# Side-chain swaps in a minibinder against a Sordariales DUF1993 protein

The binder covered a mixed surface of helices, loops and a short stretch of strand on its target, a DUF1993 domain-containing protein from Sordariales. The target's helices presented a basic patch beside aromatic and aliphatic side chains, while the flanking loops carried acidic residues and an accessible arginine.

Target sequence: MPVTLHSASIGLFVKSLLALKRILKKAQSHPGIDVASLPSARLHDDMLPLSFQVQMASNFSKKFVERAIPSKGPFPVWEDNETTIEELLARIEKTLELLERVEAKDLDGEEERVIELPMGRTESVTLEVKGYALGWVVPQVFFHVSIAYAILRSKGVPLGKKDFSSEFMEPVVLEVNERSSA

Starting design, a three-helix minibinder of 69 residues: SEDEMAERLKKEARDLLAEAKKAVEAGESFDQIRRDLEDFQEAGTILTGPNFLQVAALVAEAQEFIRQQ

Folding the sequences together gives this model.
């Protein structure tokens, strides 16, 4: 798998959203969990709930496509109104479908193109597409998926690190080997 | 400073709600206002938790007003 702008952006967003889908499905099916309470659950009173974490991971991924590949957009603004796990899973699927339409050729050669990132109505920064991808969108998506993980874990869903990391690691494993003991 | 950025973003979010109310009166589209609100929510994520919560609440208020129209 070559390292390209696509694999380092869209590829990471897809894997992140698949990890998010996995942990939500695990929460949905775990006995003894009040599934209906999960979308509004949060780690602290002044932090935002699980539903917001899913919505932001989705929105950052979608906005990347709009800004990095303007010819694919603009997309309609999606309402941030999910109140159930089922609705959040549907949002993830909708986001995955959007991302899967982006091909490597849509991003090849765009790495150093300069774009504007609004910081409110009256300020902005300019940066290259690769900097936007690796310095802004990837960290933001990872953050929100990680907070979603933490919220679910704090509610007793039996998540382990593999539930997050396997979507990233499994596709890049070349060979599984046995090792001799010393 | 973060406090200055937070106060600016809160003011601008309130301005977007006021613009949405004027658009209702004028029978105008909300499309640009919706896009501005989405960009706003993204920008607010660099704030600390309490400041971001306040900006997010103002954005959500404006989004809900638009949704009900």
């Amino acid at each position: 798998m070559p390292v390209t702008l696509h694999s380092a952006s869209i590829g990471l967003f897809v894997k992140s959203l698949l990890a998010l889908k996995r942990i939500l499905k695990k929460a949905q099916s775990h006995p003894g969990i009040d599934v209906a309470s999960l979308p509004s659950a949060r780690l602290h009173d002044d932090m935002l709930p699980l539903s917001f974490q899913v919505q932001m991971a989705s929105n950052f991924s979608k906005k990347f496509v709009e800004r990095a590949i303007p010819s694919k957009g603009p997309f309609p603004v999606w309402e941030d109104n999910e109140t159930t796990i089922e609705e959040l899973l549907a949002r993830i699927e909708k986001t995955l479908e959007l991302l899967e339409r982006v091909e490597a050729k849509d991003l090849d050669g765009e790495e150093e193109r300069v774009i504007e990132l609004p910081m409110g109505r009256t300020e902005s920064v300019t940066l290259e597409v690769k900097g936007y991808a690796l310095g802004w969108v990837v960290p933001q998506v990872f953050f929100h998926v990680s907070i979603a993980y933490a919220i679910l874990r704090s509610k007793g869903v039996p998540l382990g690190k593999k539930d997050f990391s396997s979507e990233f690691m499994e596709p890049v494993v070349l060979e599984v080997n046995e090792r001799s003991s010393a | 400073s973060e406090d200055e950025m937070a106060e600016r973003l809160k003011k601008e979010a309130r301005d977007l709600l006021a613009e949405a109310k004027k658009a209702v009166e004028a029978g105008e589209s909300f499309d640009q206002i919706r896009r501005d609100l989405e960009d706003f929510q993204e920008a607010g994520t660099i704030l600390t938790g309490p400041n971001f919560l306040q900006v997010a609440a103002l954005v959500a208020e404006a989004q809900e007003f638009i949704r009900q129209q």

All structures and outcomes were computed predictions, and none was measured experimentally. In each round, swaps were made in the best design so far, called the reference, and judged against it. Only swaps that improved on the reference were carried forward.

## 1. D15S

Predicted affinity for the target following D15S was maintained. Asp15, on binder helix 1, only grazed target Arg121, and serine did the same. The short carboxylate apparently contributed little, and the starting design remained the reference.

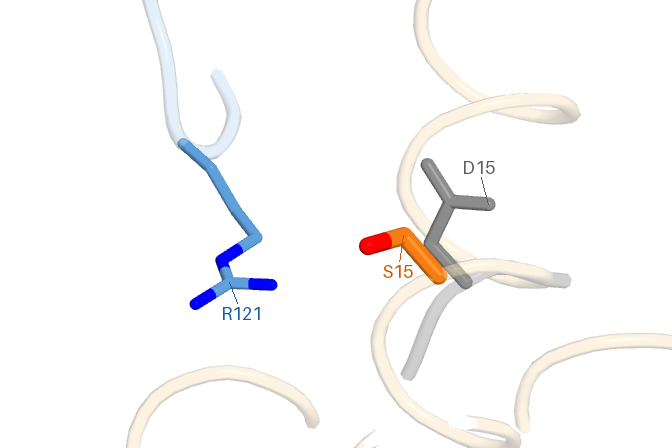
D15S near target Arg121, with the old side chain in gray, the new one in orange and the target in blue. The close-ups each come from a single predicted structure, whose polar contacts are dashed; some don't hold up in repeat predictions, and the text doesn't count them.

## 2. L9T

Under L9T, modelled affinity went down. Leu9 on helix 1 lightly brushed target Met119 and Gly120, whereas threonine made no lasting contact. Binder Arg8 lost its hydrogen bond to the Met119 backbone, although binder Gln41 gained one to target Asn59. Threonine suits helices less well than leucine and may have unsettled this segment.

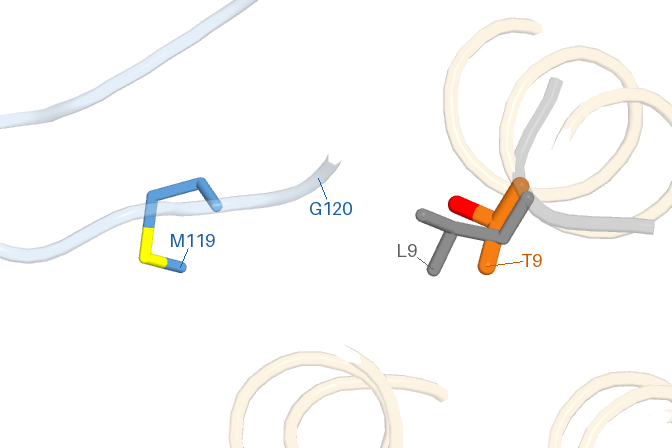
L9T beside target Met119 and Gly120.

## 3. D15E+Q41R

D15E+Q41R was predicted to leave the binder holding the target more tightly. The longer Glu15 formed a salt bridge with target Arg121. On helix 2, Gln41 had rested against target Phe52 and Met56; arginine kept the Phe52 contact, hydrogen-bonded to Gln55 and formed a salt bridge with Asp80. Binder Gln63 also gained a hydrogen bond to Asp80.

Both swaps added complementary charge pairs, and this round alone could not separate their effects. The variant became the reference.

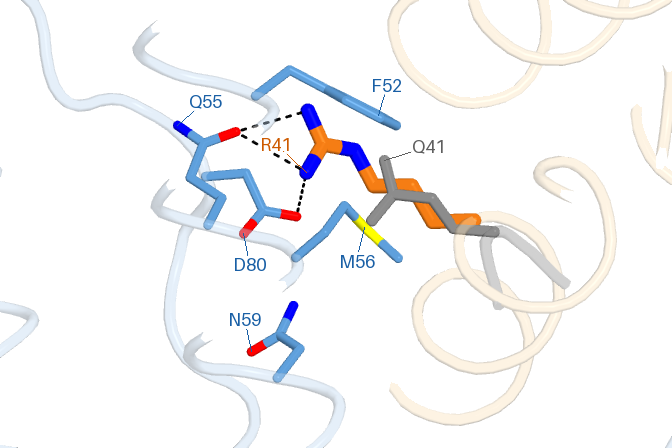
Q41R among target Phe52, Gln55, Met56, Asn59 and Asp80.

## 4. E38Q+F40W

Computed affinity following E38Q+F40W decreased sharply. Glu38 on helix 2 had formed salt bridges with target Lys62 and Lys63. Neutral glutamine lost both, though it made hydrogen bonds to target Asp80 and the Trp78 backbone. Trp40 lay against target Gly120 and Arg121, as phenylalanine had, while binder Glu12 lost its hydrogen bond to Thr122. The missing charge, the larger ring or both could have been responsible.

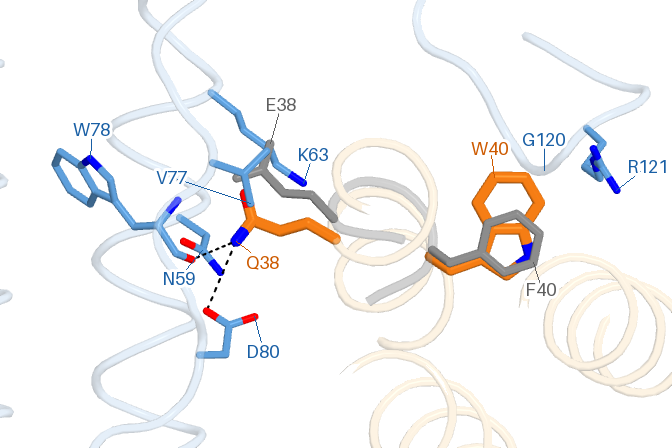
E38Q+F40W with target Asn59, Lys63, Trp78, Asp80, Gly120 and Arg121.

## 5. V24A

Under V24A, predicted affinity held steady. Neither side chain at this helix 1 position engaged the target consistently, which probably explained the tolerance. The reference kept valine.

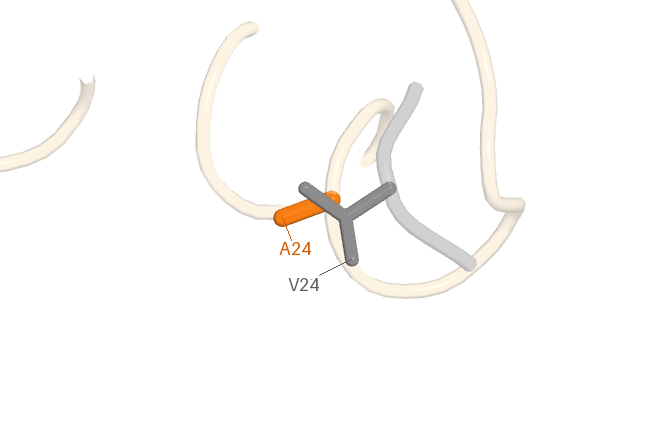
V24A, with no target residue near enough to be drawn.

## 6. R8A

R8A was expected to leave the binder less tightly bound. Arg8 on helix 1 had lain along target Glu123, formed a salt bridge with it and donated a hydrogen bond to the Met119 backbone. Alanine, short and uncharged, replaced none of these interactions. Contacts from binder Glu12 to target Thr122 and from binder Ala43 to Met119 also disappeared, suggesting that arginine helped secure this target loop.

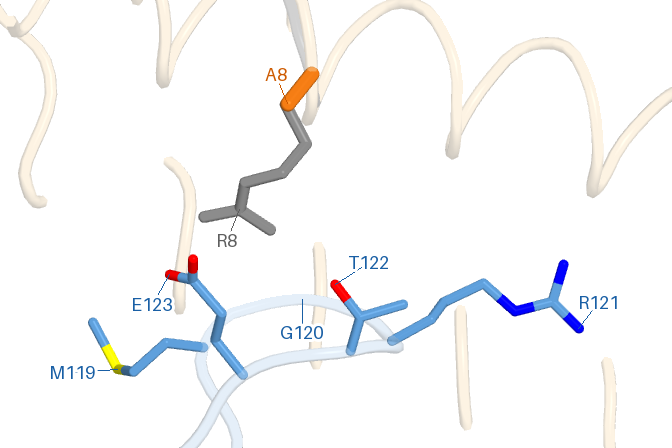
R8A beside target residues Met119 through Glu123.

## 7. P50Q

Modelled affinity following P50Q increased. Pro50 on helix 3 had touched target Asp46 in the starting design but had no persistent contact in the reference, and glutamine made none either. The contacts did not explain the gain, although replacing a rigid proline might have eased the local backbone. The swap was carried forward.

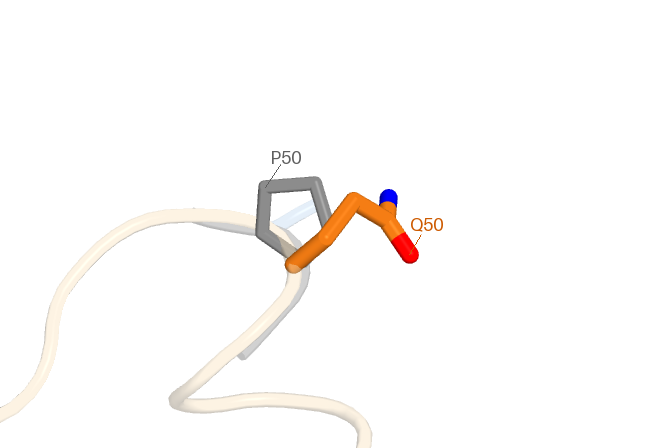
P50Q, with no target residue within drawing range.

## 8. L16K

Under L16K, computed affinity went down steeply. Leu16 on helix 1 had nestled against target Arg121, which lysine scarcely reached. Among other shifts, binder Gln63 lost its hydrogen bond to target Asp80. A likely cause of the decline was the replacement of a nonpolar support for the arginine with a repelling positive charge.

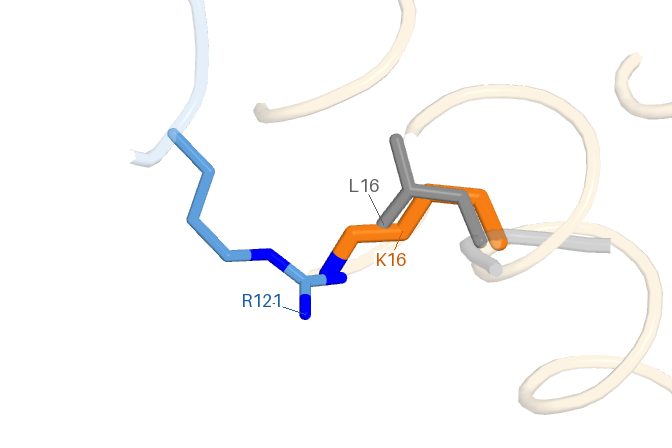
L16K next to target Arg121.

## 9. E15D

E15D was predicted to leave the binder just as tightly bound. Returning to aspartate removed the salt bridge with target Arg121 at no evident cost. This agreed with the tolerance of serine at position 15 and implied that Q41R had supplied most of the gain in round 3. The reference retained Glu15.

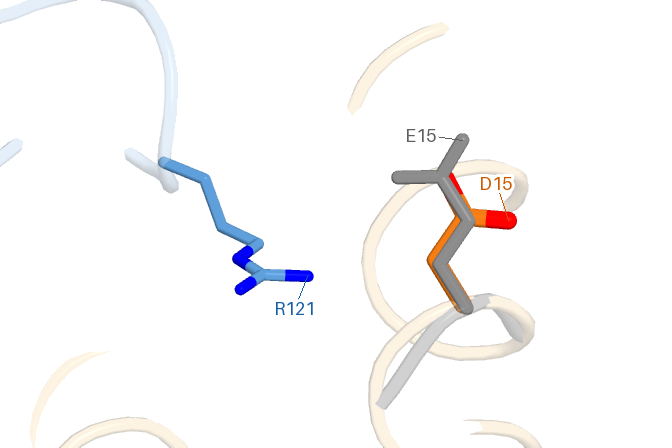
E15D alongside target Arg121.

## 10. E38D+F40L

Expected affinity following E38D+F40L was maintained. Asp38 kept the salt bridge with target Lys63, lost the one with Lys62 and sat near the similarly charged Asp80. Leu40 gave up the ring's contacts with target Gly120 and Arg121, and Arg121 paired with binder Asp36 in place of Glu15.

A shorter acid and a smaller hydrophobic residue were thus tolerated together, perhaps because new contacts offset the losses. The reference was unchanged.

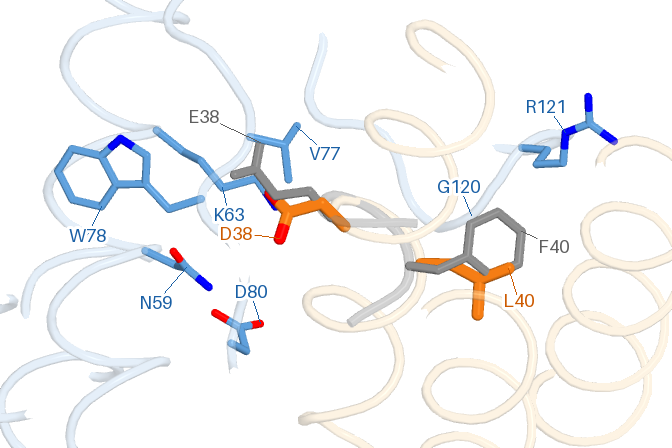
E38D+F40L with target Lys63, Val77, Asp80, Gly120 and Arg121.

## 11. E38Y+T45I

Under E38Y+T45I, predicted affinity fell by a large margin. Tyr38 leaned on target Asn59, Lys63 and Val77 but could form no salt bridges, and Lys63 switched partners from binder Asp39 to Glu42. Further along helix 2, Thr45 had contacted target Met56, whereas isoleucine met Trp136 and Gln140.

Both variants lacking an acid at position 38 fared far worse, while the one with aspartate held up. This pointed to a need for negative charge, although each variant included a second swap.

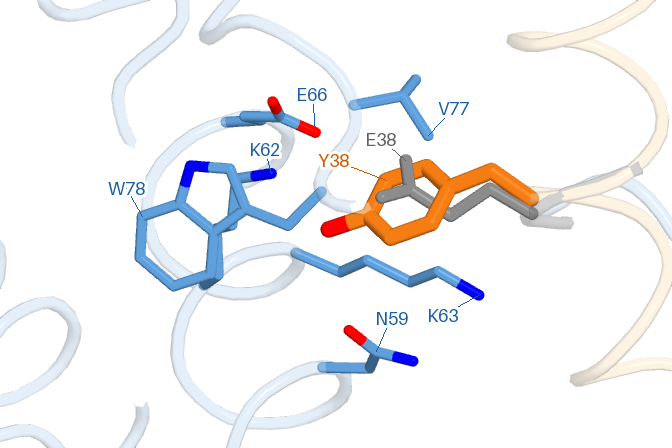
E38Y among target Asn59, Lys62, Lys63, Glu66, Val77 and Trp78.

## 12. E12D

E12D left the modelled binder less tightly bound. On helix 1, aspartate preserved the contact with target Arg121 and the hydrogen bond to its backbone, but lost the bond to Thr122. Hydrogen bonds from binder Arg8 to target Met119 and from binder Glu42 to target Trp136 also vanished. Glutamate's extra methylene probably provided the reach to engage the loop fully.

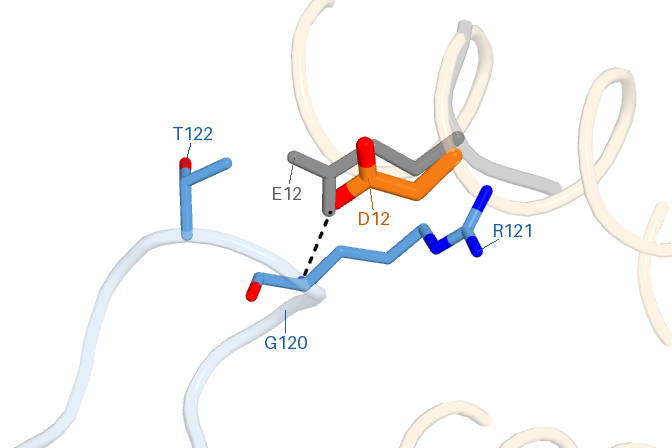
E12D beside target Gly120, Arg121 and Thr122.

## 13. F52Q

Predicted affinity following F52Q increased. The binder's Phe52, on helix 3, had rested on target Leu48 and the target's own Phe52; glutamine retained only Leu48. New contacts joined binder Ala56, Arg35 and Asp39 to target Leu48, Pro74 and Pro118, respectively. Arg35 also no longer sat close to the positive charge of target Lys63, although binder Met5 lost touch with target Met119. Removing the bulky ring may have let the helices settle more favorably, and the variant became the reference.

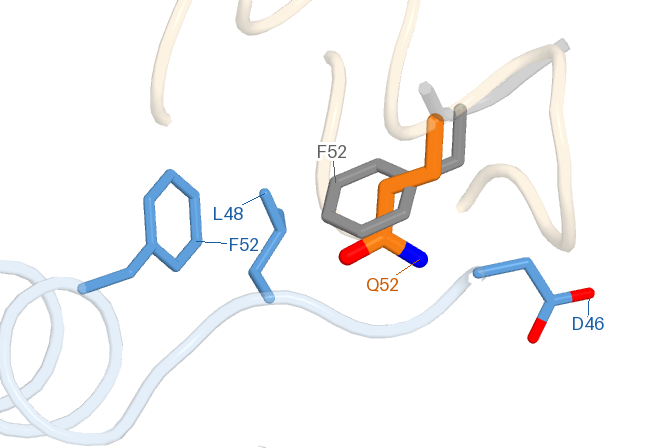
The binder's F52Q swap facing target Asp46, Leu48 and Phe52.

## 14. E19D

Under E19D, computed affinity held steady. Both acids formed a salt bridge from helix 1 to target Arg121, so length appeared to matter less here than at position 12. The reference kept glutamate.

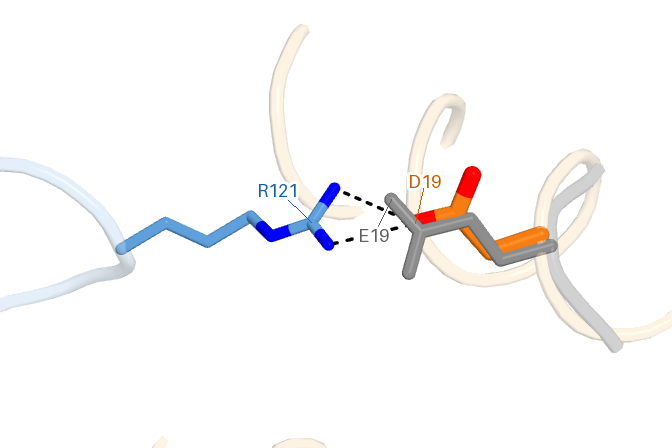
E19D near target Arg121.

## 15. T45D

T45D was expected to leave binding just as tight. In this reference, Thr45 sat against target Phe52, Met56 and His144. Aspartate stayed against Met56 and hydrogen-bonded to His144, while binder Ile46 lost contact with target Trp136. The polar bond may have balanced the reduced packing, and the swap was not retained.

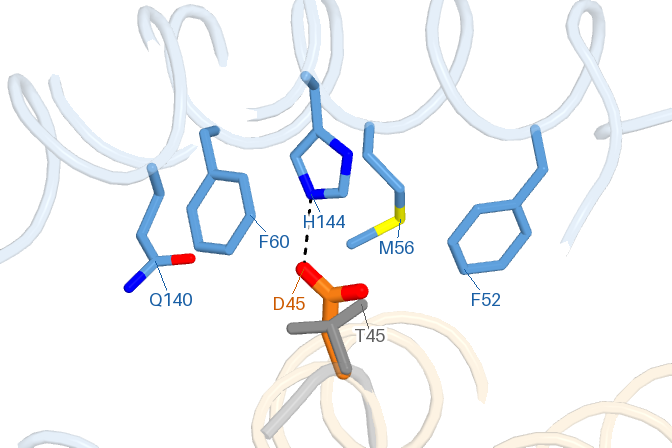
T45D among target Phe52, Met56, Phe60, Gln140 and His144.

## 16. R35N

Modelled affinity following R35N decreased. Arg35 on helix 2 had formed a salt bridge with target Glu66, touched Pro74 and hydrogen-bonded to the Phe75 backbone. Asparagine merely skimmed target Val77, and binder Asp39 lost contact with target Pro118. Arginine's length and charge were probably both useful in spanning the target's helix and adjacent loop.

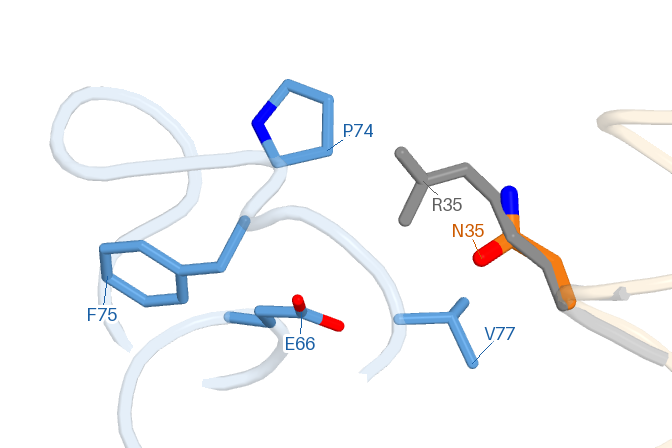
R35N with target Glu66, Pro74, Phe75 and Val77.

## Final design and target preferences

The best design came from round 13 and carried D15E+Q41R+P50Q+F52Q. It ranked far above the start in predicted binding, and its interface was modelled with confidence.

Final sequence: SEDEMAERLKKEARELLAEAKKAVEAGESFDQIRRDLEDFREAGTILTGQNQLQVAALVAEAQEFIRQQ

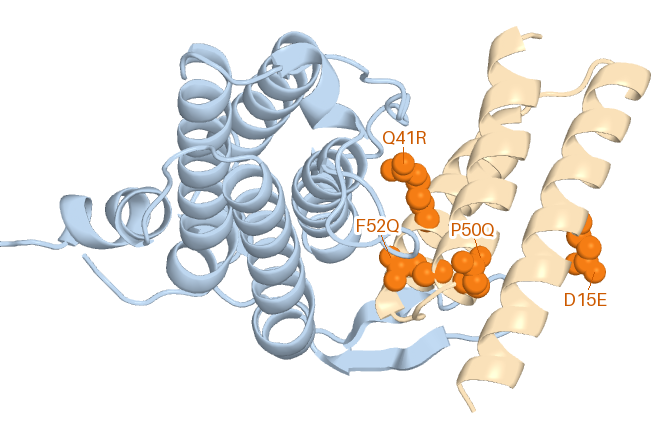
The whole final complex, with the target in pale blue, the binder in pale orange and side chains that differ from the start as orange spheres.

On binder helix 1, the predictions favored Arg8, a full-length Glu12 and nonpolar Leu16 against the target loop around Arg121, with leucine preferred to threonine at position 9. Position 19 accepted either acid, and position 15 was permissive.

On helix 2, they favored charges complementary to the target: Arg35 for Glu66, Arg41 for Asp80 and, on evidence from paired swaps only, an acid at position 38 for Lys63. Position 45 accepted threonine or aspartate. On helix 3, glutamine was preferred to proline at position 50 and to phenylalanine at position 52.

The predictions argued against shortening the side chains at binder positions 8, 12 and 35. They most strongly disfavored lysine at position 16 and the pairs that combined a neutral residue at position 38 with Trp40 or Ile45.